A phenylalanine on a β-strand sits amid the binding site of this LytTR family DNA-binding domain-containing protein from Bacillota. The site also takes in a largely nonpolar helix face, an open strand edge and several lysines.

Target sequence: MKMKLFELEEILPRKFVRVSKSAIVNVKHIYSVERNITSASLISFAGTHKQLYASRSYYKLLKLRLGERRFL

Starting minibinder, 86 residues: SMLAKKIEKYAKKLQKEAGDLAEITTEPAPGGILFVRVRQLGETEKAKNTVLNSAKSLAIFLDKENADRIIIHASDNTIVLEVHLN

The predicted pose of the binder on its target:
């Protein structure tokens, strides 16, 4: 049986946001998102050199959660 | 590190609770990364729910312990929490 992130996404606290088909992150620790309007956007994390891409179809949700971040 | 040991201890507690429905392992990696893997054992709905609930519990625990630089991945029958400790 394939494990699907949408099932996990539905039960996690709202500070955890799906950013791609393959990844969920905690918005609390996002340092910046470099928007790319035609493809994937680059996420940088506070306190680490780790980067990963938010796919285009998940950017809208990510943007909303970043705007709400101080209440999460 | 102290935080890594705390996470490992919590993962062992979850492993006890999961029994034969999931395998929960921790693996240190270079760069101060700890991988926590929750692998579904068997094809039952109960095993799937155990994996999902264990991954949720880990994510909440990590956030509470300020080990919340977490990237969560899924592949096949496994949820992977990639935890950046440094």
């Amino acid at each position: 049986m394939k494990m699907k992130l949408f099932e996990l996404e539905e039960i996690l606290p709202r500070k955890f946001v799906r950013v791609s088909k393959s990844a969920i992150v905690n918005v609390k620790h996002i340092y910046s998102v470099e928007r790319n309007i035609t493809s994937a956007s680059l996420i940088s994390f506070a306190g680490t050199h780790k980067q990963l891409y938010a796919s285009r179809s998940y950017y809208k949700l990510l943007k909303l959660r970043l705007g709400e971040r101080r209440f999460l | 590190s102290m935080l890594a040991k705390k996470i490992e201890k919590y993962a062992k507690k979850l492993q006890k609770e999961a029994g034969d429905l999931a395998e929960i392992t921790t693996e240190p990696a270079p760069g101060g990364i700890l991988f926590v893997r929750v692998r579904q054992l068997g094809e039952t709905e109960k095993a799937k729910n155990t994996v999902l609930n264990s991954a949720k519990s880990l994510a909440i625990f990590l956030d509470k312990e300020n080990a919340d630089r977490i990237i969560i991945h899924a592949s096949d029958n496994t949820i992977v929490l990639e935890v950046h400790l440094n």

All structures and binding changes here come from computational prediction, not measurement.

At the start, the binder's second helix lies across target Met3, Leu8, Ile11 and that phenylalanine, Phe16, while its third strand pairs with the target backbone at Ile24. Each mutant is made from the parent, the best design so far, which is replaced only when a mutant improves on it.

Consider I71D, which is predicted to leave binding about the same. On the binder's third strand, Ile71 rests against target Val25, Phe45 and Lys50, whereas aspartate only grazes that area. Trading nonpolar packing for a charge would ordinarily cost something, so new contacts from binder Asp63 to target Lys28 and binder Arg69 to target Thr48 may compensate.

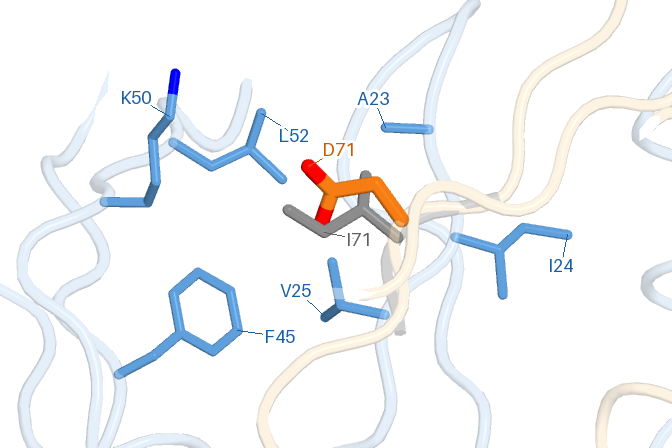
I71D near target Val25, Phe45 and Lys50, with the old side chain gray, the new one orange and target residues blue. Here and below, any dashes link polar atoms that lie close in one sampled model; a bond that most other predictions lack is treated as absent in the text.

Judged against the parent, the D68R mutant's predicted hold on the target is neither firmer nor looser. The binder's loop residue Asp68 forms a salt bridge with target Lys28 and a hydrogen bond with target His29. Arginine has only a backbone hydrogen bond to that histidine, suggesting that the bridge is dispensable.

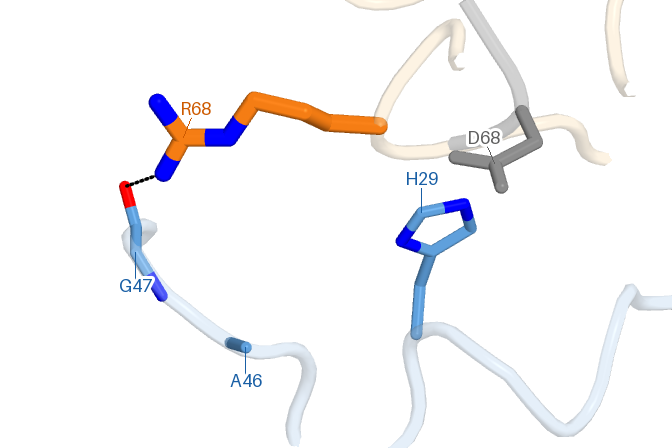
D68R beside target His29, Ala46 and Gly47, with the old binder laid onto the new pose.

Swapping in I70Y and H84K is expected to weaken binding. Tyrosine preserves the contact between the binder's third strand and target Phe16. On the fourth strand, His84 leans on target Lys50, a contact its replacement loses. A lysine may be unwelcome near that positive charge, but the tyrosine's bulk could also be responsible.

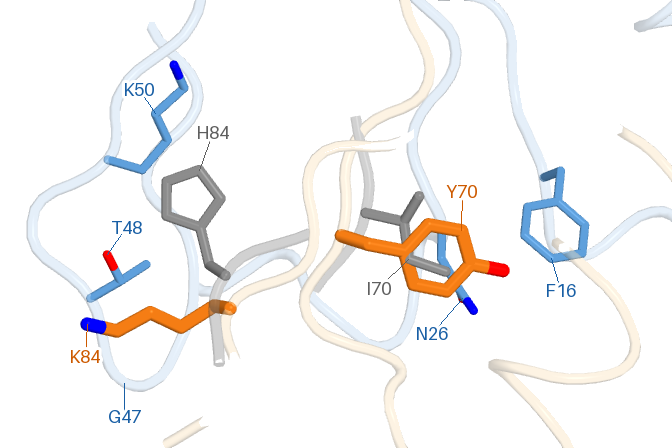
I70Y and H84K with target Phe16, Gly47, Thr48 and Lys50.

Consider E82Q, which tends to worsen binding in the model. Glu82, on the binder's fourth strand, forms a salt bridge with target Lys50, which glutamine hardly reaches. Since the two side chains are nearly the same size, the missing negative charge is the likely cause.

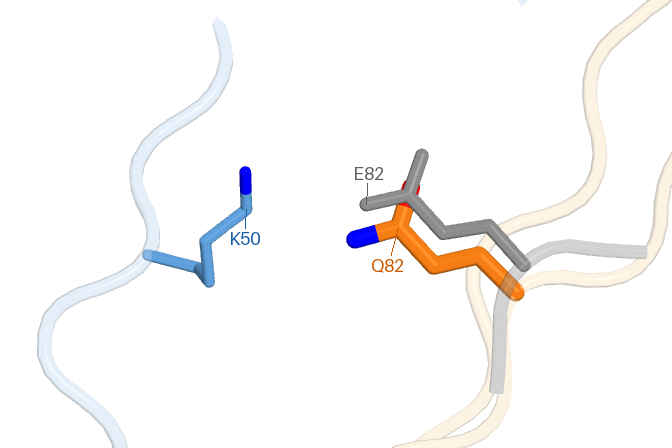
E82Q beside target Lys50.

Against the parent, the mutant with D63Y and I79W has a looser predicted hold. On the binder's second helix, tyrosine stays against target Lys15 but gives up Asp63's salt bridge to it and hydrogen bond to target Asn26. On the fourth strand, tryptophan extends Ile79's coverage of target Met3 and Leu8 to Lys4 and Leu5. The wider contact does not rescue the pair, and this mutant alone cannot apportion the loss.

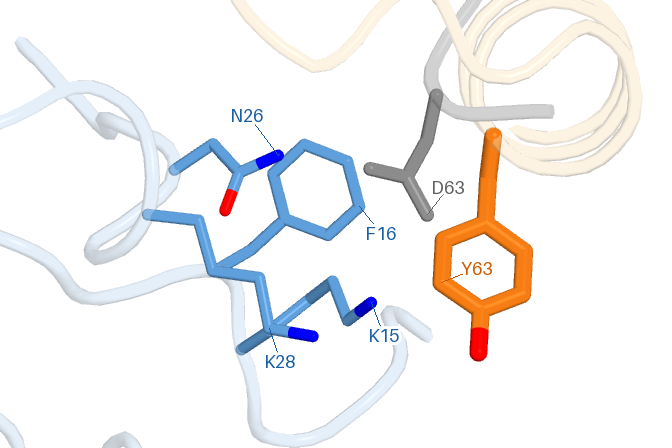
D63Y among target Lys15, Phe16, Asn26 and Lys28.

Swapping in D68K leaves predicted binding about as good as before. Lysine forfeits binder Asp68's bonds to target Lys28 and His29 and merely brushes the histidine. Both positive replacements are thus tolerated, so this loop position seems not to need an acid.

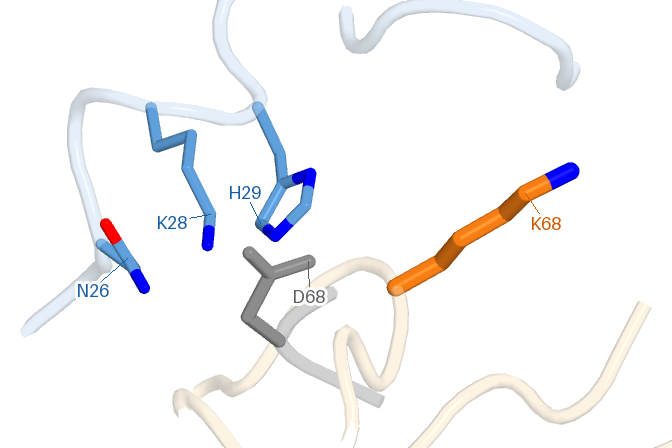
D68K near target Asn26, Lys28 and His29.

Consider R69N, which is predicted to improve binding. In the binder's loop, Arg69 lies against target His29 and hydrogen-bonds to the backbone of target Gly47. Asparagine retains only a faint touch on the histidine, while binder His84 gains contact with target Thr48. A shorter, neutral residue may let the neighboring sheet settle, though the contacts do not clearly explain the gain. This mutant becomes the parent.

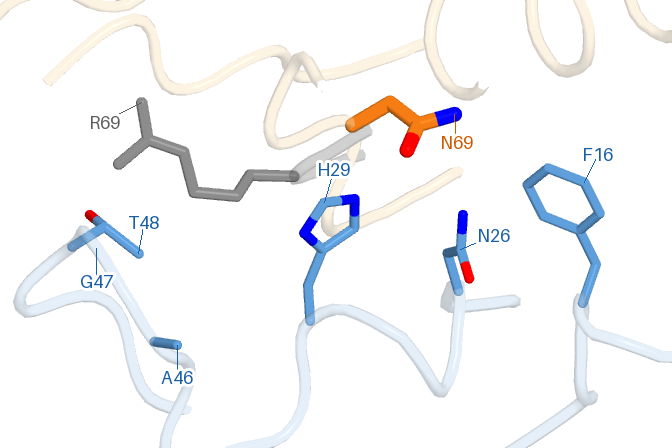
R69N with target His29, Gly47 and Thr48.

Judged against the new parent, N86A has much the same computed hold. The binder's terminal Asn86 only skims target Gly47, and alanine makes no lasting contact. Other contacts shift, but there appears to be little to lose at this position.

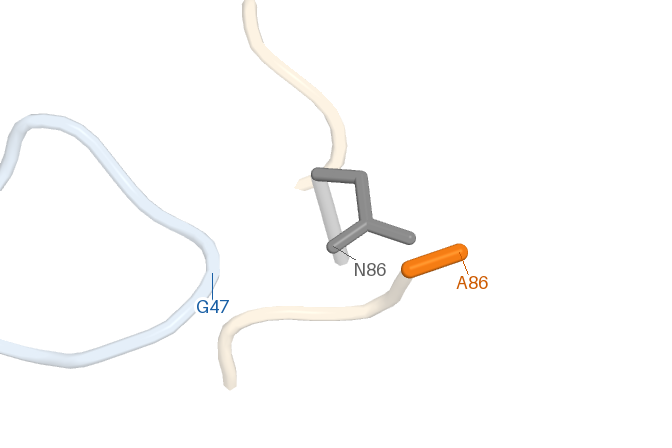
N86A near target Gly47.

Swapping in D63Y alone gives a weaker predicted binder. In this parent, Asp63 forms salt bridges with target Lys15 and Lys28 and a hydrogen bond with target Asn26. Tyrosine keeps only its packing against the first lysine. With the substitution now isolated, the natural inference is that a compact carboxylate suits this polar, positive patch better than a neutral ring.

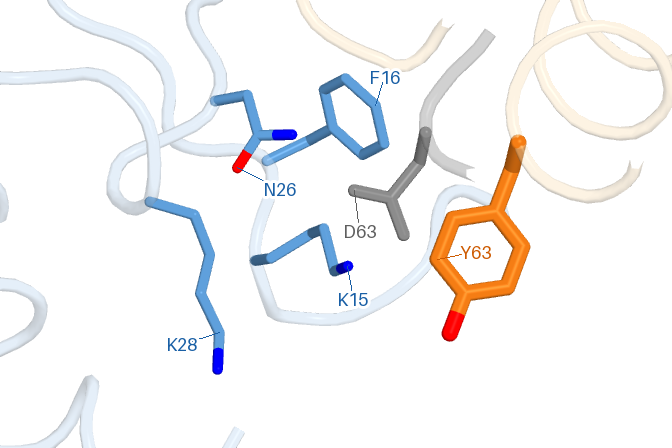
D63Y beside target Lys15, Asn26 and Lys28.

Consider L52D, I71Q and T78V, which together worsen modelled binding. On the binder's second helix, Leu52 nestles against target Glu7 and Leu8; aspartate loses that packing and brings a like charge close to the glutamate. Binder Gln71 shifts from target Val25 and Lys50 to Phe45 and Leu52, while binder position 78 loses only a marginal contact. Repulsion at position 52 is the most plausible culprit, although it is not tested separately.

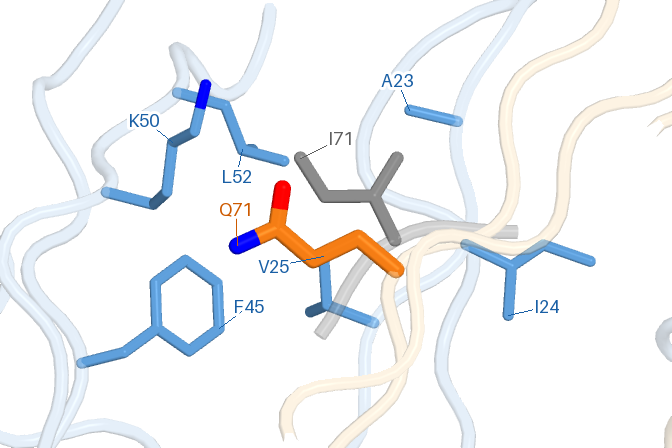
I71Q with target Val25, Phe45, Lys50 and Leu52.

Compared with the parent, the mutant with Q40W and A55Y is predicted to hold on about equally well. On the binder's second strand, tryptophan exchanges target Met3 for Met1. On its second helix, tyrosine keeps Ala55's contact with target Leu8, hydrogen-bonds to that residue's backbone and reaches target Ile11. Binder Leu52 loses target Leu8, however, so the larger residues may simply redistribute the packing.

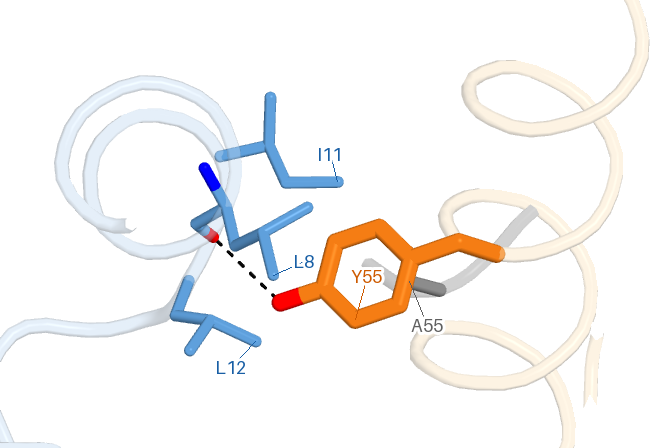
A55Y against target Leu8, Ile11 and Leu12.

Swapping in D68R and N77D is expected to make a stronger binder. Binder Asp68, scarcely engaged in this parent, gives way to an arginine that hydrogen-bonds to the backbone of target Gly47. Binder Asn69 gains a hydrogen bond to target Thr48, and binder Ile70 pairs its backbone with target Asn26. Binder loop position 77 remains on the fringe of target Met1 and Met3. D68R made no difference beside Arg69, so the gain may depend on Asn69, on Asp77 or on both. Both substitutions are carried forward.

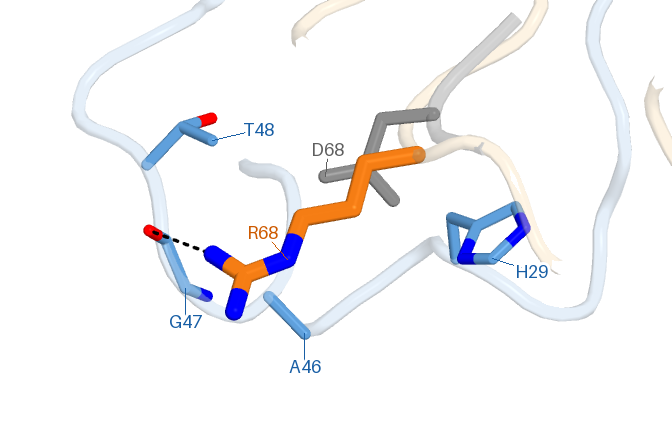
D68R with target His29, Gly47 and Thr48.

Consider Q40L, E45K and A74G, which together improve predicted binding. Binder Leu40 keeps glutamine's contact with target Met3 and adds target Lys2, while position 45 on the second helix has no stable contact before or after. On the third strand, glycine gives up Ala74's packing against target Met3 and Leu5 but keeps the backbone hydrogen bond to target Ser22. A nonpolar leucine plausibly suits the methionine, though no single substitution can take the credit. All three pass into the parent.

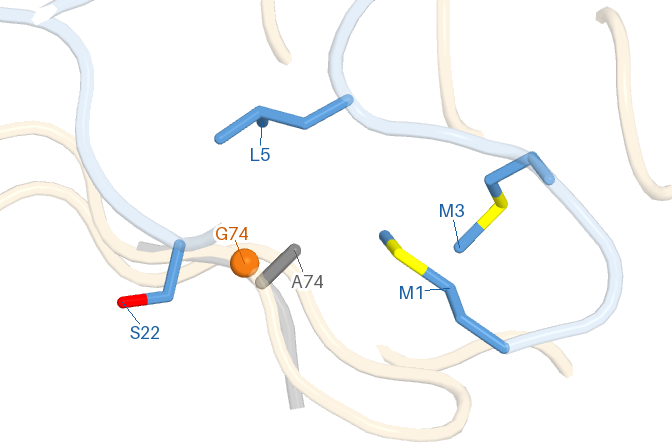
A74G near target Met3, Leu5 and Ser22.

Judged against this parent, the mutant with I70V and D77L has an essentially unchanged predicted hold. Binder Ile70 now lies against target His29, Phe45 and Lys50, of which the smaller valine keeps only the phenylalanine. Binder Leu77, like the aspartate, just grazes target Met3. Neither position appears very demanding about these exchanges.

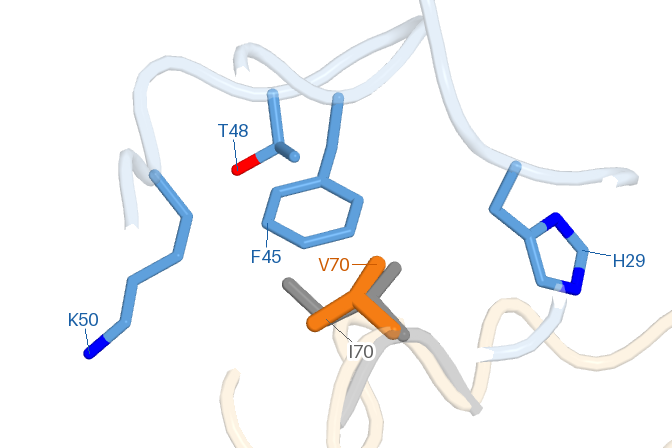
I70V with target His29, Phe45 and Lys50.

Swapping in I60V leaves an equally good binder in the model. Either side chain reaches from the binder's second helix to target Pro13, so isoleucine's extra carbon seems unnecessary.

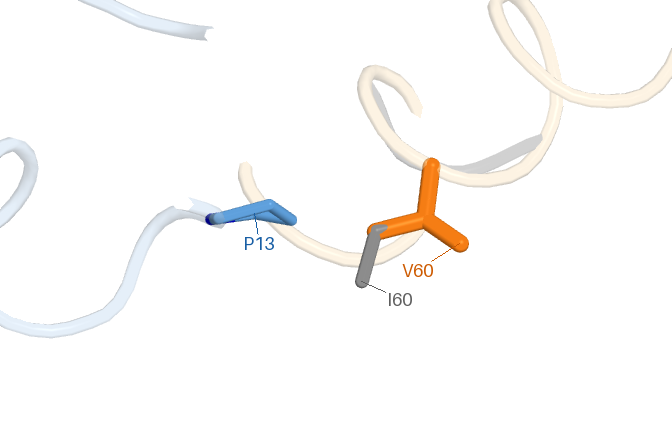
I60V beside target Pro13.

Consider A55F, which is predicted to worsen binding. Phenylalanine touches target Leu8 as alanine does, but the binder's third strand rearranges its contacts, with Ile71 leaving target Phe45 and Lys50 for Ile24. Size alone is a poor explanation, since tyrosine is tolerated here alongside Q40W. Perhaps a ring disturbs the fit, and tyrosine's hydrogen bond or its companion substitution offsets the cost.

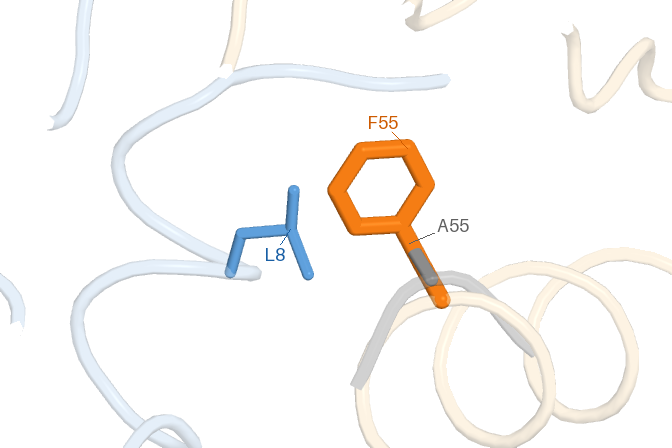
A55F against target Leu8.

Set against the parent, the mutant with N66W, I70T and H84D has a computed hold that is no firmer or looser. Binder loop position 66 loses a faint contact with target Lys28, and binder Thr70 gives up isoleucine's packing. Binder Asp84 loses histidine's hydrogen bond to target Thr48 and its contact with target Lys50. New packing by binder Asn69, Ile71 and Ile72 may compensate, but the contacts leave this tolerance largely unexplained.

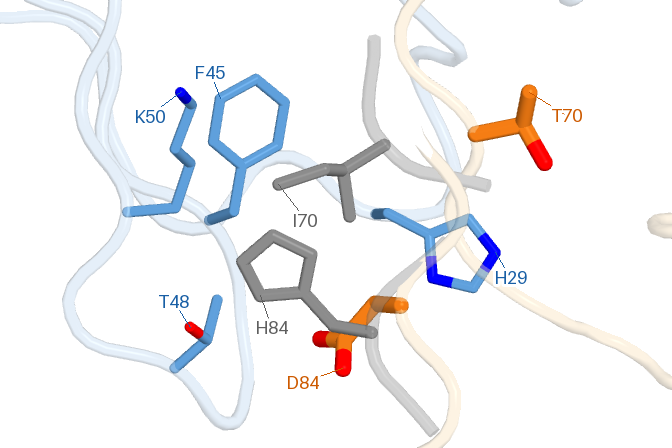
I70T and H84D with target His29, Phe45, Thr48 and Lys50.

Swapping in I71F, D76F and I79W yields a weaker predicted binder. Binder Phe71 leaves target Phe45, Lys50 and Leu52 for Phe16 and Ile24. In the binder's loop, Phe76 engages target Lys2, which aspartate only brushes, and binder Trp79 spreads from target Leu8 onto Met3, Lys4 and Leu5. Meanwhile, binder Lys48 loses its salt bridge to target Glu7, and binder Arg68 its hydrogen bond to target Gly47. Together the rings may displace useful polar contacts.

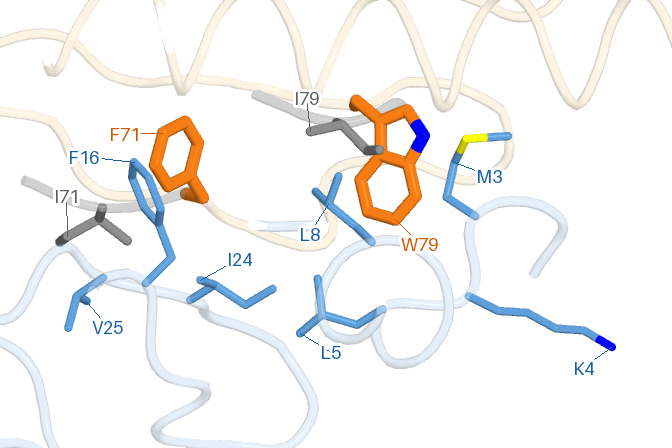
I71F and I79W with target Met3, Leu5, Leu8, Phe16 and Ile24.

The best design overall carries Q40L, E45K, D68R, R69N, A74G and N77D. It is predicted to bind far better than the starting design, and its interface is modelled with confidence.

Final sequence: SMLAKKIEKYAKKLQKEAGDLAEITTEPAPGGILFVRVRLLGETKKAKNTVLNSAKSLAIFLDKENARNIIIHGSDDTIVLEVHLN

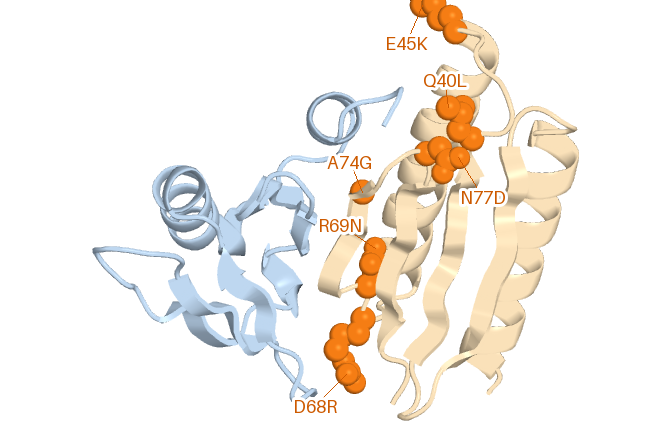
The final complex, with the target pale blue, the binder pale orange and side chains that differ from the start as orange spheres.

The predictions favor a binder that covers target Met3, Leu8, Pro13 and Phe16 with small or medium nonpolar side chains, here Leu40, Val51, Leu52, Ala55, Ala59, Ile72, Ile79 and isoleucine or valine at 60. Binder positions 72 and 74 add backbone pairing with target Ile24 and Ser22. The clearest side-chain preferences are for acids facing the target's lysines: binder Asp63 at target Lys15 and Lys28, and binder Glu82 at target Lys50. Near target His29 and Gly47, the favored binder loop has Asn69 with Arg68, the latter introduced together with Asp77. Binder positions 70, 71, 77 and 86 tolerate some variation.

The changes to avoid, on these predictions, are removing the charge at binder position 63 or 82 and placing phenylalanine at 55. Combined substitutions also argue, less firmly, against an acid facing target Glu7, a lysine near target Lys50 and tryptophan at binder position 79. No mutant that adds an aromatic ring improves predicted binding, even where the ring touches more of the target.